The starting design was an 89-residue helical minibinder set against UPF0102 protein SAMN05661003_10262, from Thermodesulfobacteriota. Nothing here was measured: the structures and the effects on binding are all computational predictions.

Target sequence: MSHQRLALGRWGEDCAAAYLQRRLFRILARNFRTRCGEIDLIARRGRLLLFVEVKTRSSTDYGLGQEAVTARKQQQIVRVAHQYLQSHDCDGLNPRFDVIVVCLEGGQPRLEHLTDAFGV

Starting binder sequence: MDEEKLEQLEKELLELLFKGEIYTIEEVIEKGNKYAEKIKEYGLDPKNKEHHRIIMYLQYWISINVIKYKAPELSKLFQRIWKELFGNN

The binder lay along the target's N-terminal helix and reached across to a neighbouring pair of strands joined by a loop. From binder helix 1, Leu14, Leu17 and Phe18 covered the target's His3, Leu6, Ala7 and Arg10. Binder helix 3 supplied the centre of the interface, with Tyr60, Ser63 and Ile64 gathered around target Trp11 and Ile67 farther along. From helix 4, the binder's Phe78 rested on the strands and their loop. Each variant was compared with the best design up to that point, called the reference.

## Trp82 to Lys

In the Trp82 to Lys variant, predicted recognition of the target was poorer. The tryptophan, on binder helix 4, had only grazed target Leu104 and Gly107, yet with lysine the binder could not be placed reliably. A charged side chain may be unwelcome beside this uncharged patch. The starting design remained the reference.

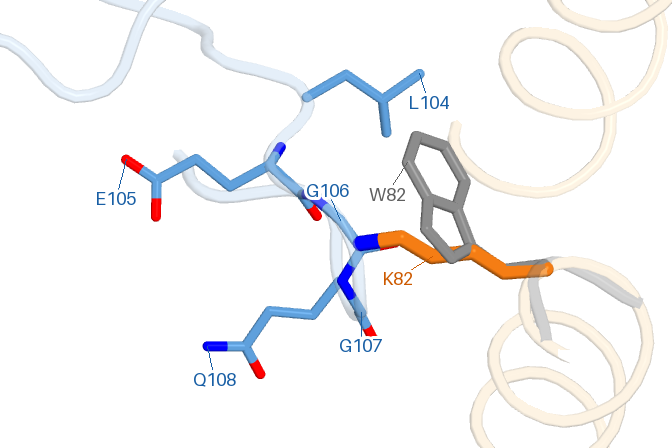
Trp82 to Lys, laid onto the earlier design's pose, with the old side chain gray, the new one orange and target residues Leu104 through Gln108 blue. Only one of the repeated predictions is pictured each time, with dashes for its possible hydrogen bonds; the text counts only contacts that most of the models share.

## Lys70 to Gly

When Lys70 to Gly was tried, modelled binding rose sharply. This lysine, in a binder loop, had leaned on target Arg22, bringing its positive charge close to both that arginine and target Arg23. Glycine kept only a faint contact with Arg22, so relief from charge repulsion probably outweighed the lost packing. The variant became the reference.

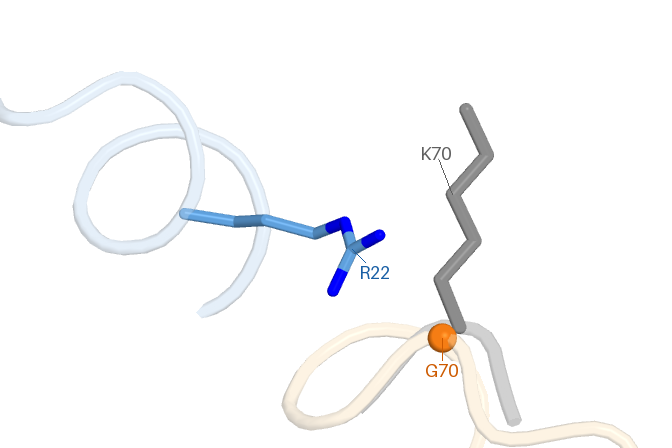
Lys70 to Gly, beside target Arg22.

## Ile64 to Thr

Ile64 to Thr seemed to diminish predicted affinity greatly, and it was not kept. The isoleucine on binder helix 3 had packed against target Trp11 and Asp14; with threonine, no dependable bound arrangement emerged. Threonine is similarly branched but smaller and more polar, which probably makes it a poor cover for a tryptophan ring.

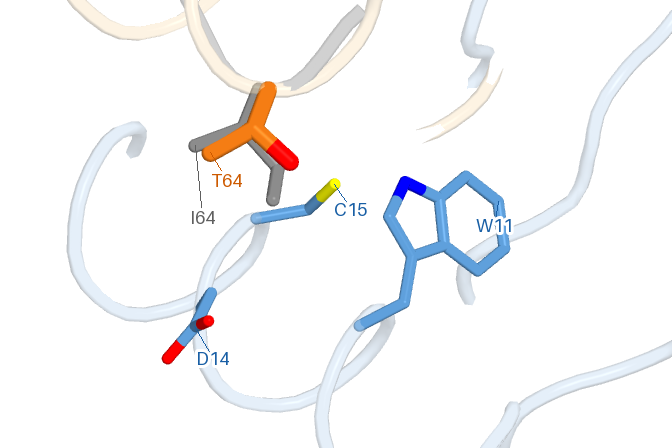
Ile64 to Thr, with target Trp11, Asp14 and Cys15.

## Leu14 to Met

The Leu14 to Met variant was predicted to bind the target about equally well. In the reference, this helix 1 leucine only brushed target Ala7, and methionine found no consistent partner. Exchanging one hydrophobic side chain for another apparently mattered little at so marginal a contact. Leucine stayed.

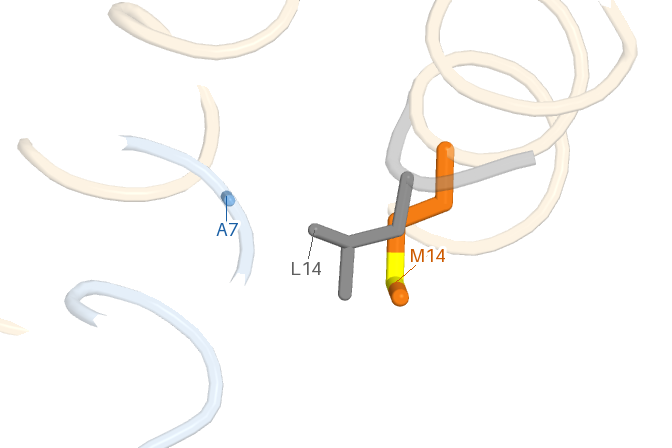
Leu14 to Met, near target Ala7.

## Phe78 to Gln

In the Phe78 to Gln variant, the binder's computed hold on the target was stronger. The ring on helix 4 had lain against target Leu104, Gly107 and Gln108, whereas glutamine rested on Gly107 alone. Reduced packing does not explain a gain, though a neutral amide may suit the polar backbone of a glycine loop better than a bulky ring. Gln78 joined Gly70 in the reference.

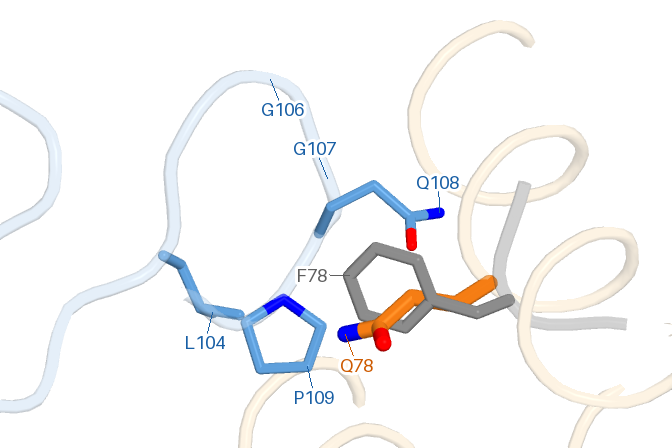
Phe78 to Gln, with target Leu104 and Gly106 through Pro109.

## Gly20 to Tyr

Judged against the reference, the Gly20 to Tyr variant had a looser predicted hold. Glycine, in a binder loop, had scarcely reached target Arg10, while tyrosine both packed against it and hydrogen-bonded to it. These added contacts do not account for the loss. Perhaps the loop depended on backbone angles that glycine adopts easily. Glycine was retained.

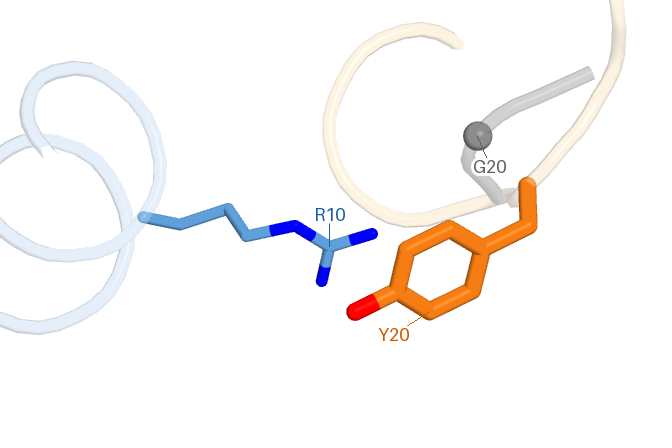
Gly20 to Tyr, beside target Arg10.

## Gln59 to Met

In the Gln59 to Met variant, modelled recognition of the target was intact. Glutamine on helix 3 had skimmed target Leu104 and Gly107, and methionine skimmed only Leu104. Elsewhere, binder Gln78 gained a hydrogen bond to the backbone of target Gly107, with no evident net benefit. Position 59 appeared peripheral, and the reference did not change.

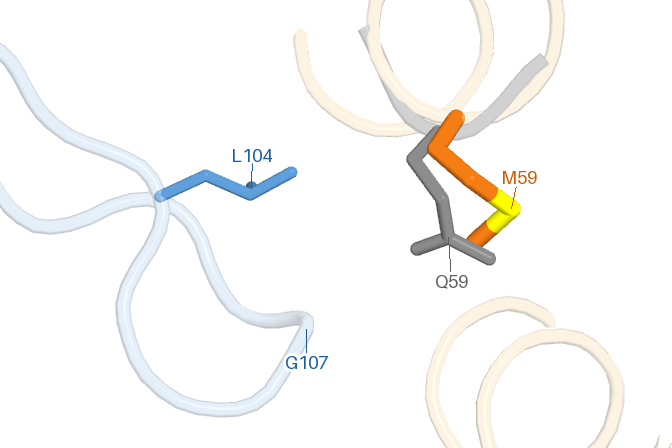
Gln59 to Met, near target Leu104 and Gly107.

## Ser63 to Gln

When Ser63 to Gln was tried, computed binding dropped steeply. The serine on helix 3 had hydrogen-bonded to target Trp11 while fitting against target Pro109, and the variant had no convincing docked position. Glutamine can also form hydrogen bonds, but it was probably too long for the space between those residues. Serine was kept.

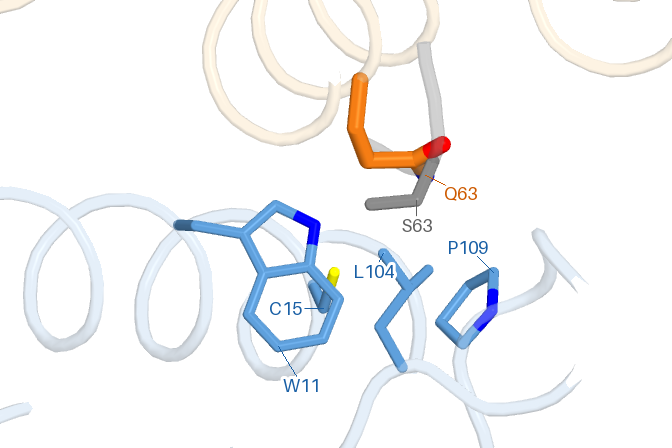
Ser63 to Gln, with target Trp11, Cys15, Leu104 and Pro109.

## Gln78 to Glu

Gln78 to Glu appeared to diminish predicted affinity severely. Glutamine's packing on target Gly107 gave way to glancing contacts with target Gly107, Gln108 and Pro109, and binder Val66 lost its packing on Pro109. The two side chains are nearly the same size, which points to the charge: a carboxylate is costly to draw out of water without a positive partner. The reference kept glutamine.

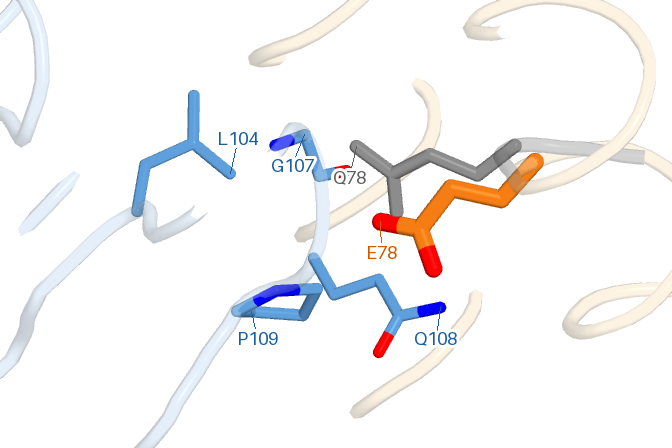
Gln78 to Glu, with target Leu104, Gly107, Gln108 and Pro109.

## Met56 to Phe

The Met56 to Phe variant was predicted to bind far worse and was set aside. On helix 3, phenylalanine packed against target Leu104, which methionine had hardly reached. Over on helix 1, however, binder Leu17 lost its contact with target Ala7, and binder Phe18 lost target Leu6. The rigid ring may have gained its local contact by shifting how the binder sat.

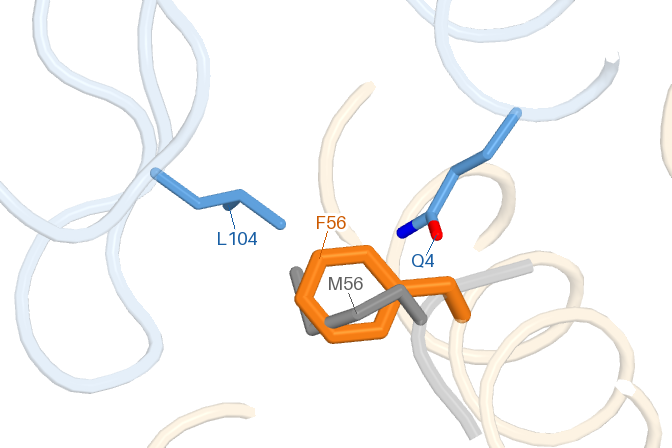
Met56 to Phe, with target Gln4 and Leu104.

## Lys68 to Glu

In the Lys68 to Glu variant, the binder's modelled hold was much weaker. Lysine, late in helix 3, had only light contact with target Ala18 and Arg22, yet glutamate left the binding geometry uncertain. An acid might have been expected to suit a nearby arginine, and the contacts do not explain the result. Lysine stayed.

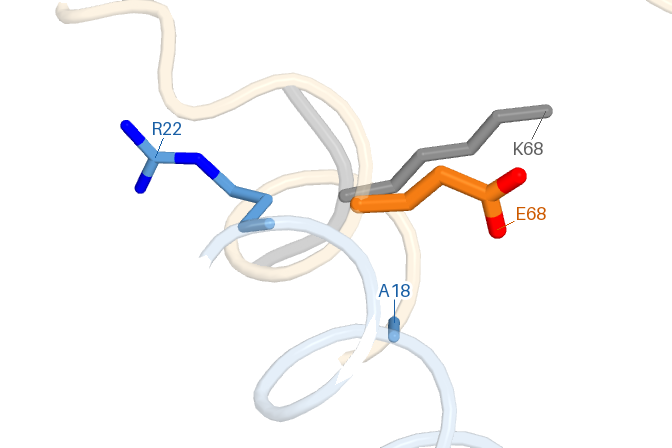
Lys68 to Glu, laid onto the earlier design's pose, near target Ala18 and Arg22.

## Ser75 to Lys

Compared with the reference, the Ser75 to Lys variant had a looser computed hold. Serine on helix 4 had been joined to target Gln108 by a backbone hydrogen bond, whereas lysine simply lay against that residue. Binder Gln78 gained a hydrogen bond to the backbone of target Gly107, but this apparently did not compensate. Serine was retained.

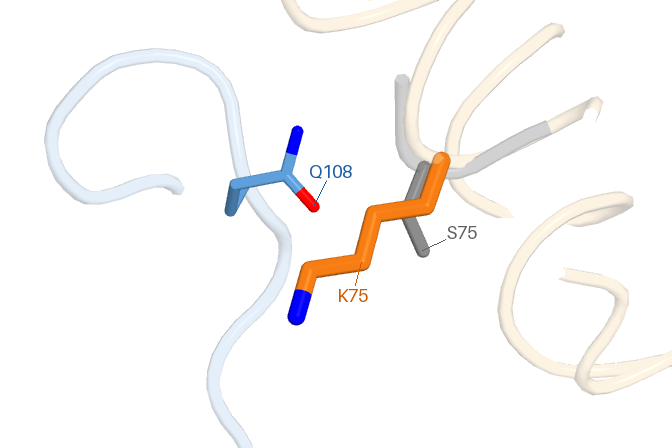
Ser75 to Lys, beside target Gln108.

## Arg53 to Asp

In the Arg53 to Asp variant, predicted recognition of the target was better. Both side chains packed against target Gln4 from helix 3, but with aspartate present, binder Tyr60 also hydrogen-bonded to Gln4. The shorter side chain may have left that glutamine room to meet the tyrosine. Asp53 was carried forward with Gly70 and Gln78.

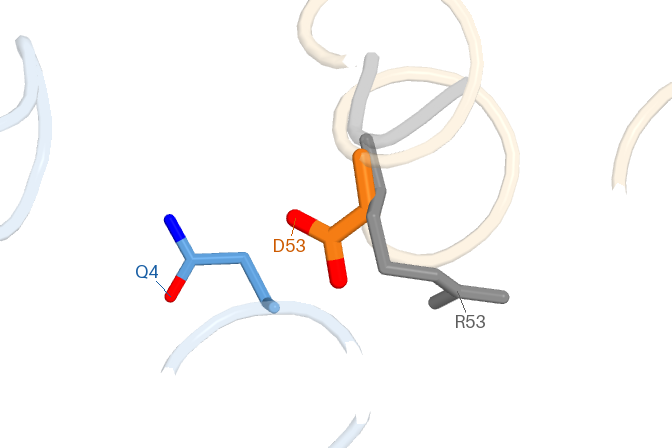
Arg53 to Asp, beside target Gln4.

## Ile67 to Met

When Ile67 to Met was tried, modelled binding fell. Isoleucine on helix 3 had nestled among target Cys15, Ala18, Tyr19 and Pro109. Methionine traded Ala18 for target Leu111, and the backbone hydrogen bond between binder Tyr60 and target Trp11 disappeared. Both side chains are hydrophobic, so the compact, branched shape probably mattered. Isoleucine stayed.

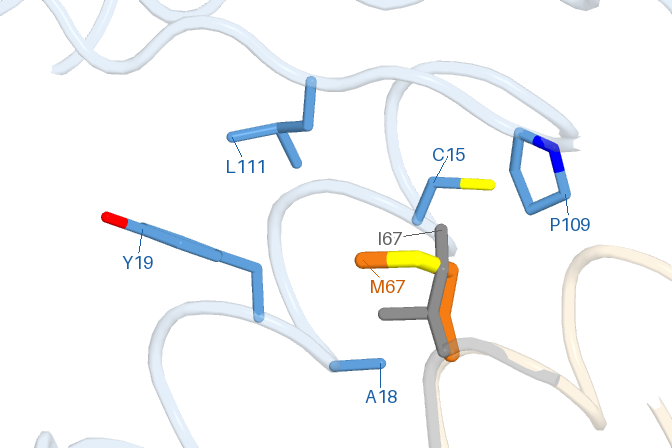
Ile67 to Met, with target Cys15, Ala18, Tyr19, Pro109 and Leu111.

## Trp82 to His

Trp82 to His seemed to leave predicted affinity intact. In this reference, tryptophan lay against target Gly106 and Gly107. Histidine did the same, while binder Gln78 gained a hydrogen bond to the Gly107 backbone. Taken with the loss on substituting lysine, this suggested that a flat ring of either size suited the glycine loop. The reference kept tryptophan.

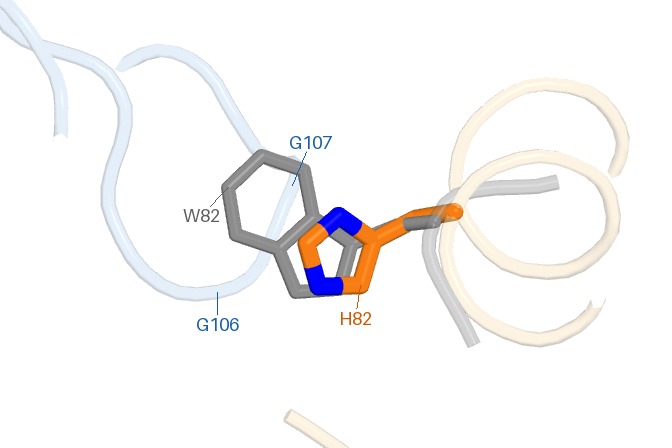
Trp82 to His, with target Gly106 and Gly107.

## Gln78 to Glu, with Asp53 present

The Gln78 to Glu variant, now made on the reference carrying Asp53, was predicted to bind worse. Glutamate packed against target Gln108 as well as glutamine's partner Gly107, but binder Val66 again lost target Pro109. A loss in both backgrounds supported the inference that negative charge was unwelcome here, and glutamine remained.

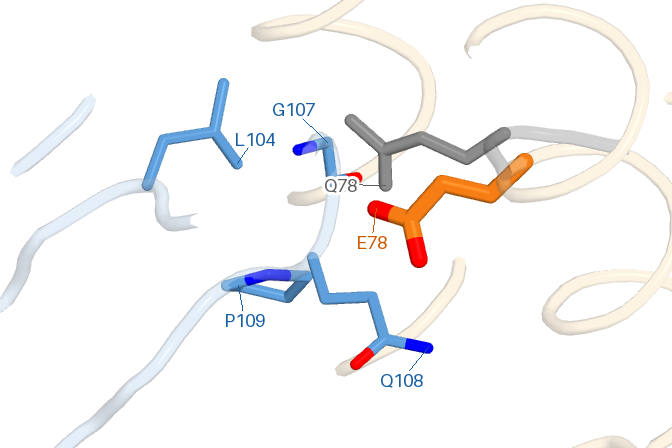
Gln78 to Glu, near target Leu104 and Gly107 through Pro109.

## Lys68 to Ala

In the Lys68 to Ala variant, the binder's predicted hold was far weaker. Lysine had merely brushed target Ala18 and Arg22, but with alanine the complex could not be modelled with confidence. Since neutral alanine and acidic glutamate both fared badly, losing the lysine was probably the problem, perhaps through a role within the binder itself. The substitution was not kept.

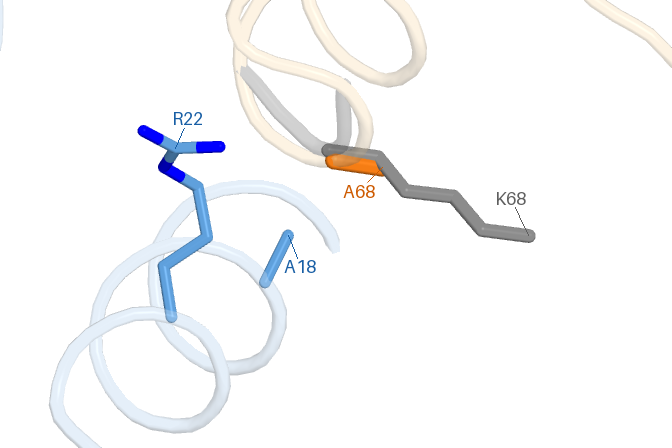
Lys68 to Ala, laid onto the earlier design's pose, near target Ala18 and Arg22.

## What the predictions favored

The best design overall carried Arg53 to Asp, Lys70 to Gly and Phe78 to Gln. It was predicted to bind far better than the start, with a confidently modelled interface.

Final binder sequence: MDEEKLEQLEKELLELLFKGEIYTIEEVIEKGNKYAEKIKEYGLDPKNKEHHDIIMYLQYWISINVIKYGAPELSKLQQRIWKELFGNN

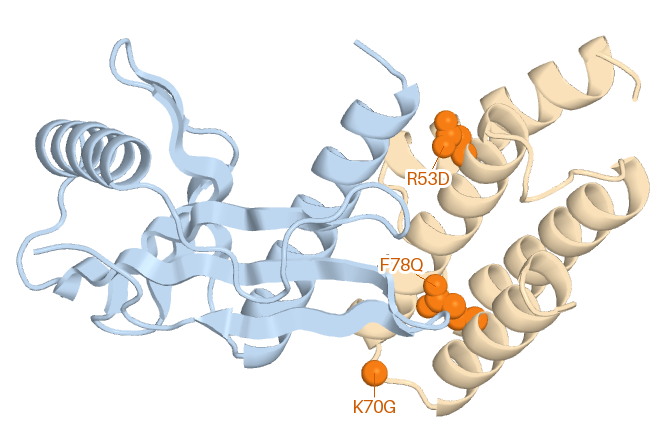
The whole final complex, with the target pale blue, the binder pale orange and the side chains that differ from the start as orange spheres.

Binder helix 3 carried the interface. Its Tyr57 and Tyr60 lay along the target helix, supported by Leu17 and Phe18 from helix 1, although none of these was varied. Around target Trp11, the predictions favored a small hydrogen-bonding serine at binder position 63 and a hydrophobic isoleucine at 64, with another branched isoleucine at 67 facing target Cys15 and Tyr19.

Toward the binder's edges, they favored a short aspartate at 53, glycine at 20 and 70, serine at 75, a neutral amide at 78 and an aromatic ring at 82. Lys68 was worth keeping despite its sparse contacts, while positions 14 and 59 tolerated methionine.

The predictions argued against positive charge at binder position 70, beside target Arg22 and Arg23, and against negative charge at 78, lysine at 75 or 82, and extra bulk at 56 or 63. A new local contact did not guarantee better predicted binding, especially when established contacts elsewhere were lost.